The starting design is an 84-residue helical minibinder, modelled with its first helix lying against a largely helical surface of its target, the RNA polymerase sigma factor YlaC from Corynebacterium.

Target sequence: MSTPSADDQRQFTLTYNETYTKVLAYLRRRSDADTAADLTAEVFVRAWRSREALWDAKHELAWLYGVARNVLLEFYRQRDHDQQGISALEGGASTQRTGGLPQVEHAAPDVTASVDSALDISRTLTSLTRSDQELLTLHAWEGLDAPQIAEVLGIAPGTARVHLHRARSRLAGALAGTPQTHYGSKATR

Starting design: MSDDKDRKLDLVLFAYFVVKIAKKQNNPNDKKISKIVNKFVNKVLSGELSIEEIKEEYLELKEQLKKLGFDDDSFDTFYELFFN

Predicted starting complex, target first:
Amino acid sequence: MSTPSADDQRQFTLTYNETYTKVLAYLRRRSDADTAADLTAEVFVRAWRSREALWDAKHELAWLYGVARNVLLEFYRQRDHDQQGISALEGGASTQRTGGLPQVEHAAPDVTASVDSALDISRTLTSLTRSDQELLTLHAWEGLDAPQIAEVLGIAPGTARVHLHRARSRLAGALAGTPQTHYGSKATR
Amino acid sequence: MSDDKDRKLDLVLFAYFVVKIAKKQNNPNDKKISKIVNKFVNKVLSGELSIEEIKEEYLELKEQLKKLGFDDDSFDTFYELFFN
Repeated sequence: MSTPSADDQRQFTLTYNETYTKVLAYLRRRSDADTAADLTAEVFVRAWRSREALWDAKHELAWLYGVARNVLLEFYRQRDHDQQGISALEGGASTQRTGGLPQVEHAAPDVTASVDSALDISRTLTSLTRSDQELLTLHAWEGLDAPQIAEVLGIAPGTARVHLHRARSRLAGALAGTPQTHYGSKATR
Repeated sequence: MSDDKDRKLDLVLFAYFVVKIAKKQNNPNDKKISKIVNKFVNKVLSGELSIEEIKEEYLELKEQLKKLGFDDDSFDTFYELFFN
């Protein structure tokens, strides 16, 4: 870390070229196109400063997703602070686990009465914790396995494996309850 | 038993995030996108479609979404992983 070298610059450039598009896509899925570009630049600024940790990481891309996750969380925290003068009704950013009351109650109830099954899927996924949703998204959209998820979240690989398994089980249970099979066979013997 | 159930879970999760991403990006067709995605999900969850029929529905969904201004490289990546 103490002395950047031409080899450091060359190795970092290779990592950048291999990973830039994936980091940008991760951020774009969780923000918008303009924000994602700015945050991606910040991710690689931080990665350069911490390049020795990057080289020591077991999964370089997952390590970079971890930096991206931190950059994204900081961005939203700062944006909430800047918007305090507009609306102070956001009961503080402390509601990270519940995803906020406005998401559920804010849905216009009179509009949803006619859509047969659309709300069932949204209700199913909303019933999962934000932690469950993050694990499932990293797995399904970023294609990560448990050790890589552990790197992103800064947790032990065994913990990631258990939590991913449980999140998938909760999703499966919630989906099974949602269809609720109409086949109520009342036929007795 | 578990492999087919796991594949359906990943497909449903993938589809749900299409709706969330489209809203996050302020797509003007987000309501139409939500409707099309929910139709697709319900067909998959019905259990009435074969893998080949789900493949055809997925490709149709991708094309419909593209016409509504939603396109993401993950559709091709997910297709390769899911349908091999």

Every structure and binding effect described here is a computational prediction, not a measurement.

Along binder helix 1, D6 and D10 form salt bridges with target R168, while L9, L13 and Y16 meet a mostly nonpolar surface that includes target L125, L136, A140 and L171. Binder F14, F17, V18 and I21 gather around target W141. Helix 2 rests against target S117, A118 and I121, and binder D72, in a loop, pairs with target R29. Each design below is made from the best so far, called the parent, and compared with it.

The first design carries S74N in helix 4, where the serine lies against target W141. The prediction reads as a loss for binding. The asparagine gives up that contact and only grazes target R29, and the binder shifts. There may be too little room beside the tryptophan for a larger polar group.

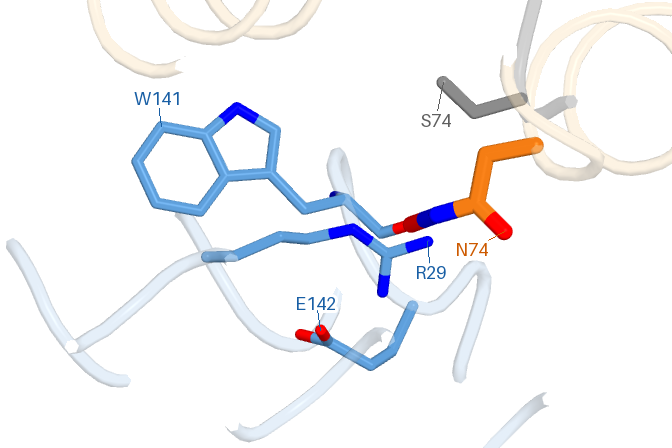
S74N beside target R29, W141 and E142, with the old side chain in gray, the new one in orange and target residues in blue. The close-ups each come from a single predicted structure, whose polar contacts are dashed; some don't hold up in repeat predictions, and the text doesn't count them.

Binder I21, in helix 1, touches target R29 and W141. When I21Q is introduced into the parent, predicted binding is essentially unchanged, and the mutation is not kept. The glutamine makes only glancing contact with target R28, R29 and S31, but the binder resettles and its V12 reaches target L175. Gains elsewhere may offset the lost packing.

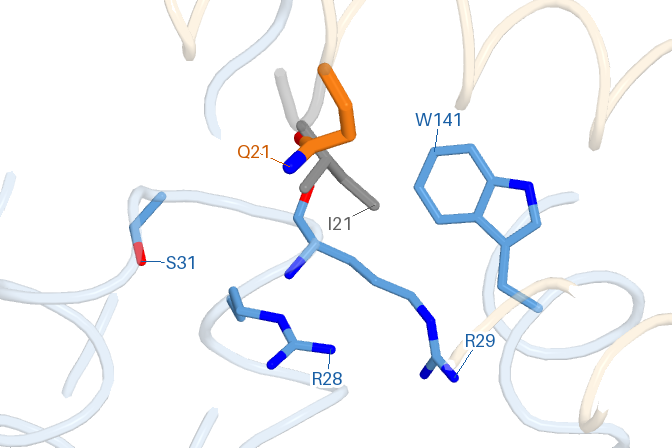
I21Q with target R28, R29, S31 and W141.

Q25Y replaces a helix 1 glutamine that only brushes target R28. With this mutation, predicted binding goes down. The tyrosine lies against that arginine and hydrogen-bonds to it, so the local contacts do not explain the loss. The accompanying shift of the binder may cost more than they return.

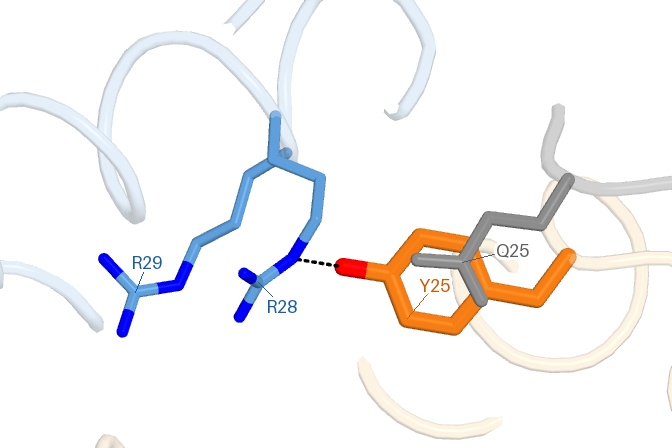
Q25Y with target R28 and R29.

I21Y puts an aromatic ring in place of the isoleucine that contacts target R29 and W141. This design underperforms the parent in modelled binding. The tyrosine keeps both partners, but the binder moves. Since glutamine is tolerated here, bulk is a likelier difficulty than polarity.

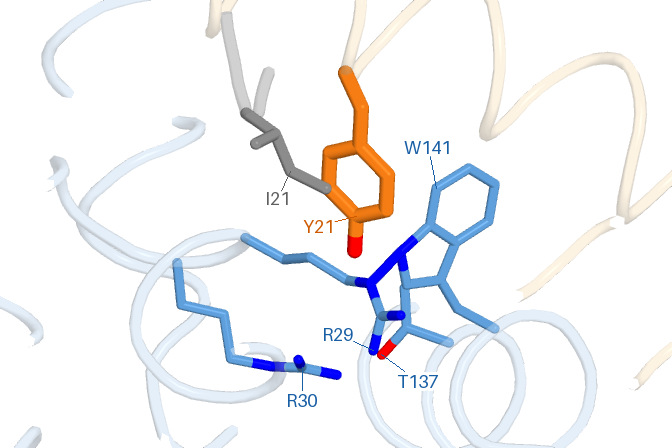
I21Y with target R29, R30, T137 and W141.

Y16N shortens a helix 1 side chain that rests on target S122 and L125. By the calculation, it is a loss for binding. The asparagine retains only the leucine contact, and the binder shifts. The ring probably covers this surface better than a small amide can, and asparagine is also a poor helix former.

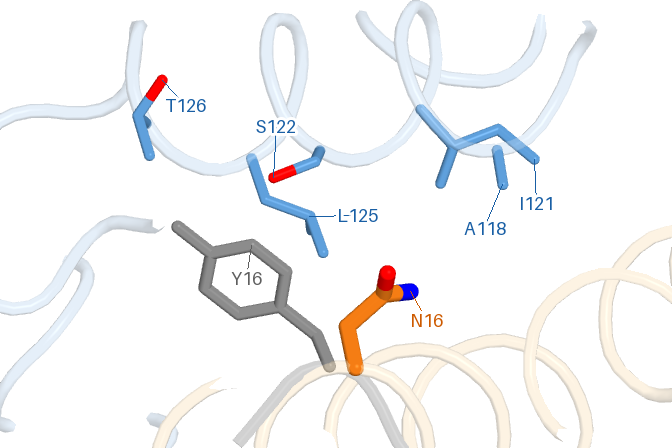
Y16N with target I121, S122 and L125.

The binder's loop residue D72 forms a salt bridge with target R29 and touches target W141. When D72L is introduced, predicted binding weakens. The complex cannot be placed reliably, so no contacts can be assigned to the leucine. Loss of the charge pair is a plausible cause, but remains uncertain.

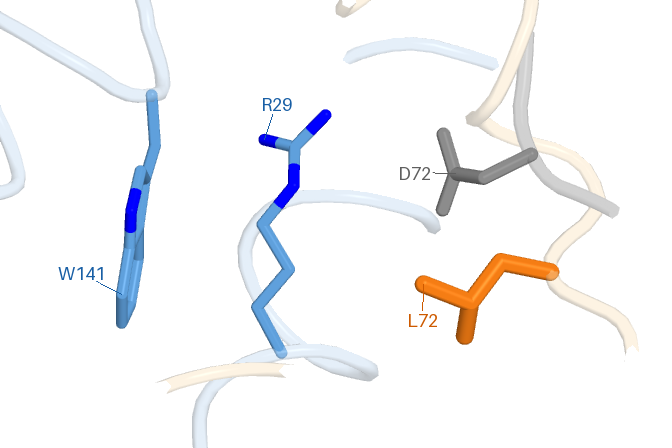
D72L with target R29 and W141.

F14E alters a helix 1 phenylalanine that lies against target W141 and hydrogen-bonds to it through the backbone. Here, computed binding falls. The glutamate has a hydrogen bond to the tryptophan, but the ring packing is gone, and binder V18 and S74 lose touch with it as well. A polar bond appears to be poor compensation for this nonpolar enclosure.

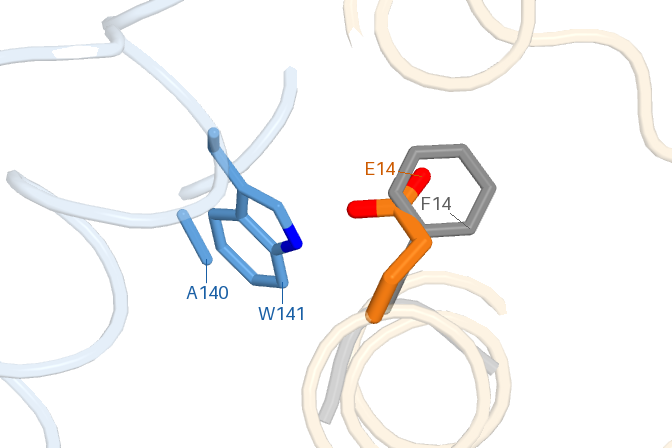
F14E with target A140 and W141.

S34K changes a helix 2 serine that has no consistent contact with the target. The design is predicted to outperform the parent, and becomes the new parent. The lysine finds no stable partner either, but the binder shifts, bringing its F75 against target W141 while its D6 loses packing against target R168. Direct contacts do not explain the gain; lysine's greater preference for helices may contribute.

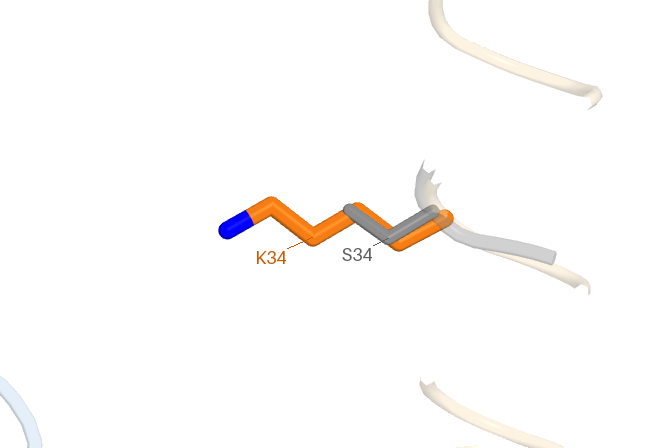
S34K, with no target residue near enough to be drawn.

In this parent, binder S74 touches target W141 and hydrogen-bonds to its backbone and to target R29. S74A, which removes the hydroxyl, is a predicted gain for binding and is carried forward with S34K. The alanine stays against the tryptophan without either hydrogen bond, and binder N38 gains contact with target A118. Those bonds may scarcely repay the cost of stripping water from the hydroxyl, whereas alanine is small, nonpolar and well suited to a helix.

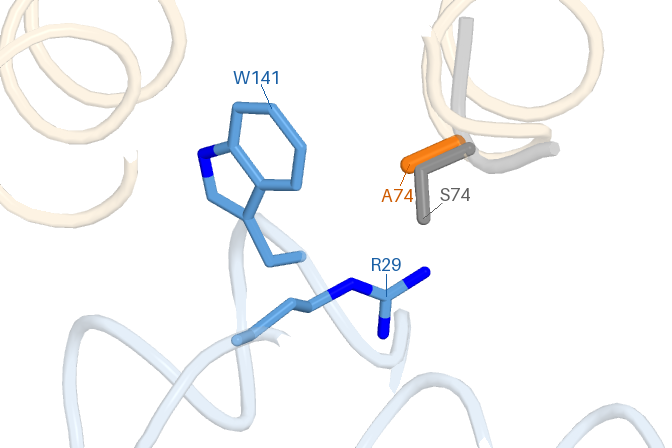
S74A with target R29 and W141.

Binder F17, in helix 1, now sits against target L136, T137 and W141. When F17D is introduced into the parent, predicted binding is greatly weakened. The aspartate retains only the tryptophan contact. As the binder shifts, its F14 loses the backbone bond to that residue, its V18 loses contact with it, and its K20 no longer bonds to target Q133. A short, charged group in this largely nonpolar site probably disturbs its neighbours too.

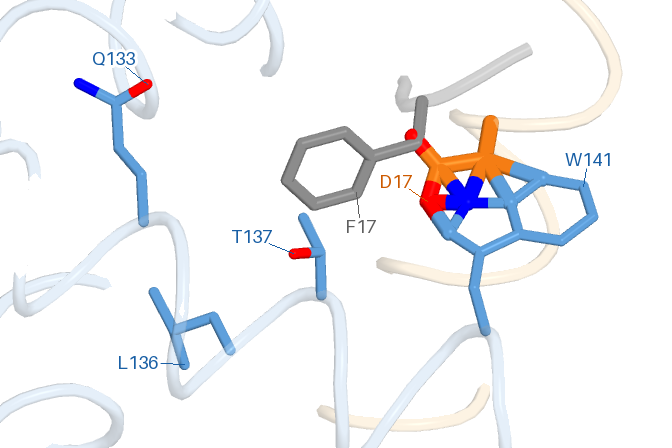
F17D with target Q133, L136, T137 and W141.

L45K replaces a helix 2 leucine that, in the current parent, only skims target L175. Modelled binding goes down. The lysine makes faint contact with target I121, L175 and P179. Farther away, binder K24 loses packing against target R30 and Y76, and binder Q25 loses a hydrogen bond to the backbone of target R28. A charge near this nonpolar patch may displace the binder enough to loosen distant contacts.

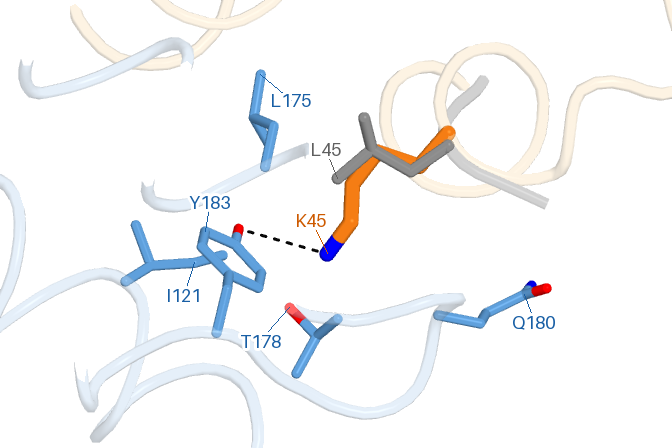
L45K with target I121, L175, T178, Q180 and Y183.

A74D substitutes a carboxylate for the alanine resting on target W141. Its predicted binding falls short of the parent's. The aspartate forms salt bridges with target R28 and R29 but leaves the tryptophan, and binder F14 loses both its packing and its backbone bond there. Taken with asparagine, serine and alanine, this suggests that a compact fit against the ring matters more at position 74 than polar partners do.

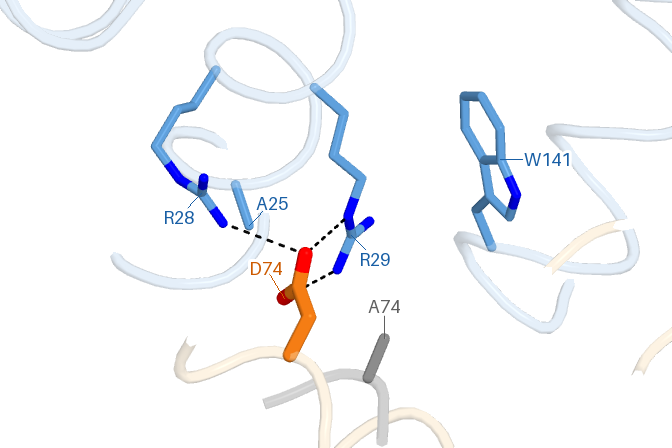
A74D with target A25, R28, R29 and W141.

D72E adds a methylene to the loop aspartate that pairs with target R29 and touches target W141. The prediction amounts to a large loss for binding. The glutamate keeps both interactions, although the binder shifts and its N38 leaves target A118. These contacts do not account for so large an effect. One possibility is that the longer side chain preserves the salt bridge only by straining the loop or displacing the binder.

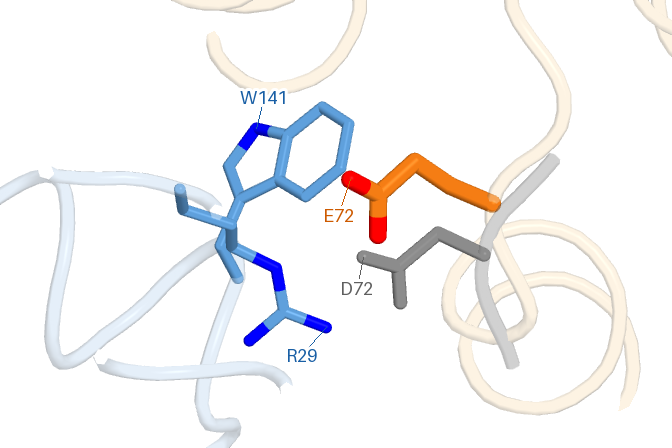
D72E with target R29 and W141.

F17M exchanges the ring that contacts target L136, T137 and W141 for a flexible nonpolar chain. When it is introduced, computed binding stays about the same, and the parent is retained. Methionine keeps only the tryptophan contact, as aspartate does. Their very different outcomes suggest that nonpolar character matters more here than the ring itself.

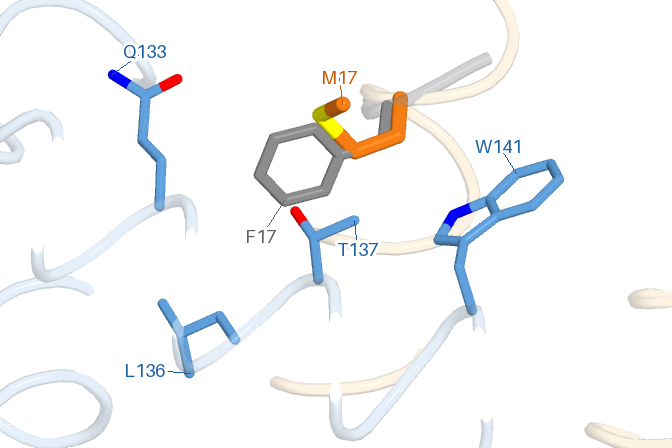
F17M with target Q133, L136, T137 and W141.

L13F enlarges a helix 1 leucine that touches target L136, A140 and L171. Predicted binding goes up, and the mutation joins S34K and S74A in the parent. The phenylalanine reaches across target L125, L128, Q133, L136 and T137. In the adjusted pose, binder D10 hydrogen-bonds to target H139 and binder F14 meets target A140, although some contacts lapse, including that of binder F17 with target L136. The ring probably fills a hollow that leucine occupies only in part.

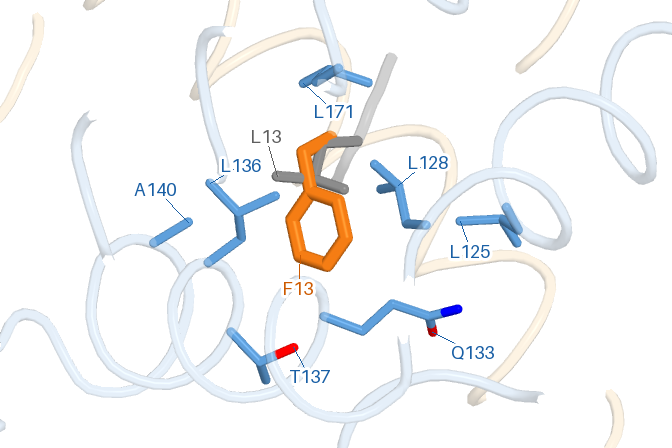
L13F with target L125, L128, Q133, L136, T137, A140 and L171.

Q25E places a negative charge at the helix 1 glutamine that lightly touches target R28. The design parallels the parent in predicted binding and is not carried forward. The glutamate forms a salt bridge with the arginine, and binder V19 gains contact with target I121. Competition from water may leave such a peripheral pair with little net value.

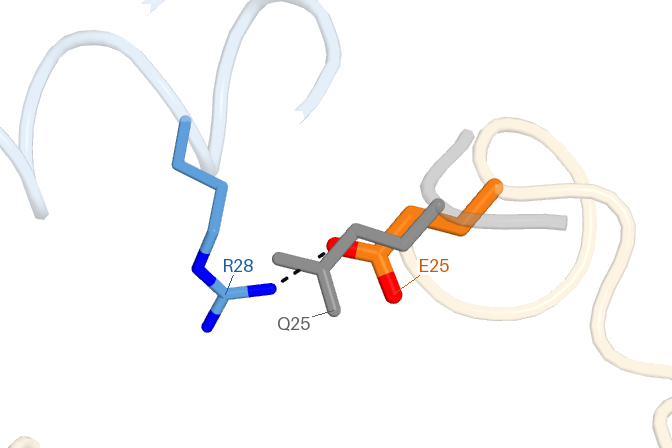
Q25E with target R28.

The best design overall is S34K/S74A/L13F. It is predicted to bind far better than the starting design, and its interface is modelled with confidence. In this complex binder K34 lies against target A118 and I121, contacts it lacks when first introduced.

Final design: MSDDKDRKLDLVFFAYFVVKIAKKQNNPNDKKIKKIVNKFVNKVLSGELSIEEIKEEYLELKEQLKKLGFDDDAFDTFYELFFN

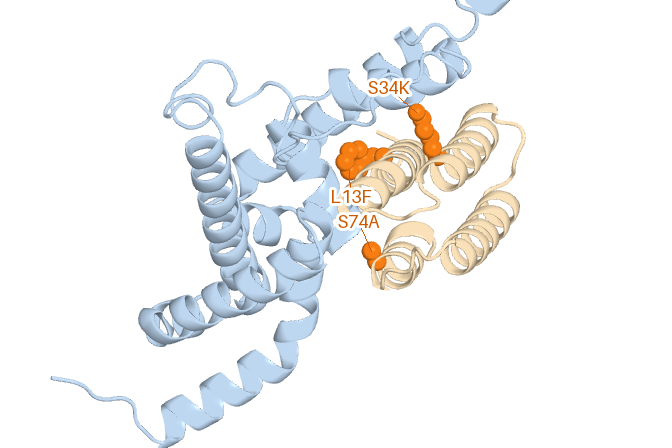
The whole final complex, with the target in pale blue, the binder in pale orange and the side chains changed by S34K/S74A/L13F as orange spheres.

Against YlaC, the predictions favor a binder whose first helix presents a broad nonpolar face to target W141 and to the surface around target L125, L136 and T137. That face is best served by phenylalanine at binder positions 13 and 14, tyrosine rather than asparagine at 16, and phenylalanine or methionine at 17. Near target R29 and W141, size appears to matter closely: alanine is preferred at binder position 74, aspartate is preferred even to glutamate at 72, and position 21 accepts isoleucine or glutamine more readily than tyrosine. In helix 2, lysine is favored over serine at 34, and leucine over lysine at 45.

The predictions disfavor acidic side chains at binder positions 14 and 17 and larger polar ones at 74. They also give no reward for the new bonds to target R28 made from positions 25 and 74. They point instead to keeping the existing charge pair with target R29 while fitting nonpolar side chains closely around target W141 and the surface beside it.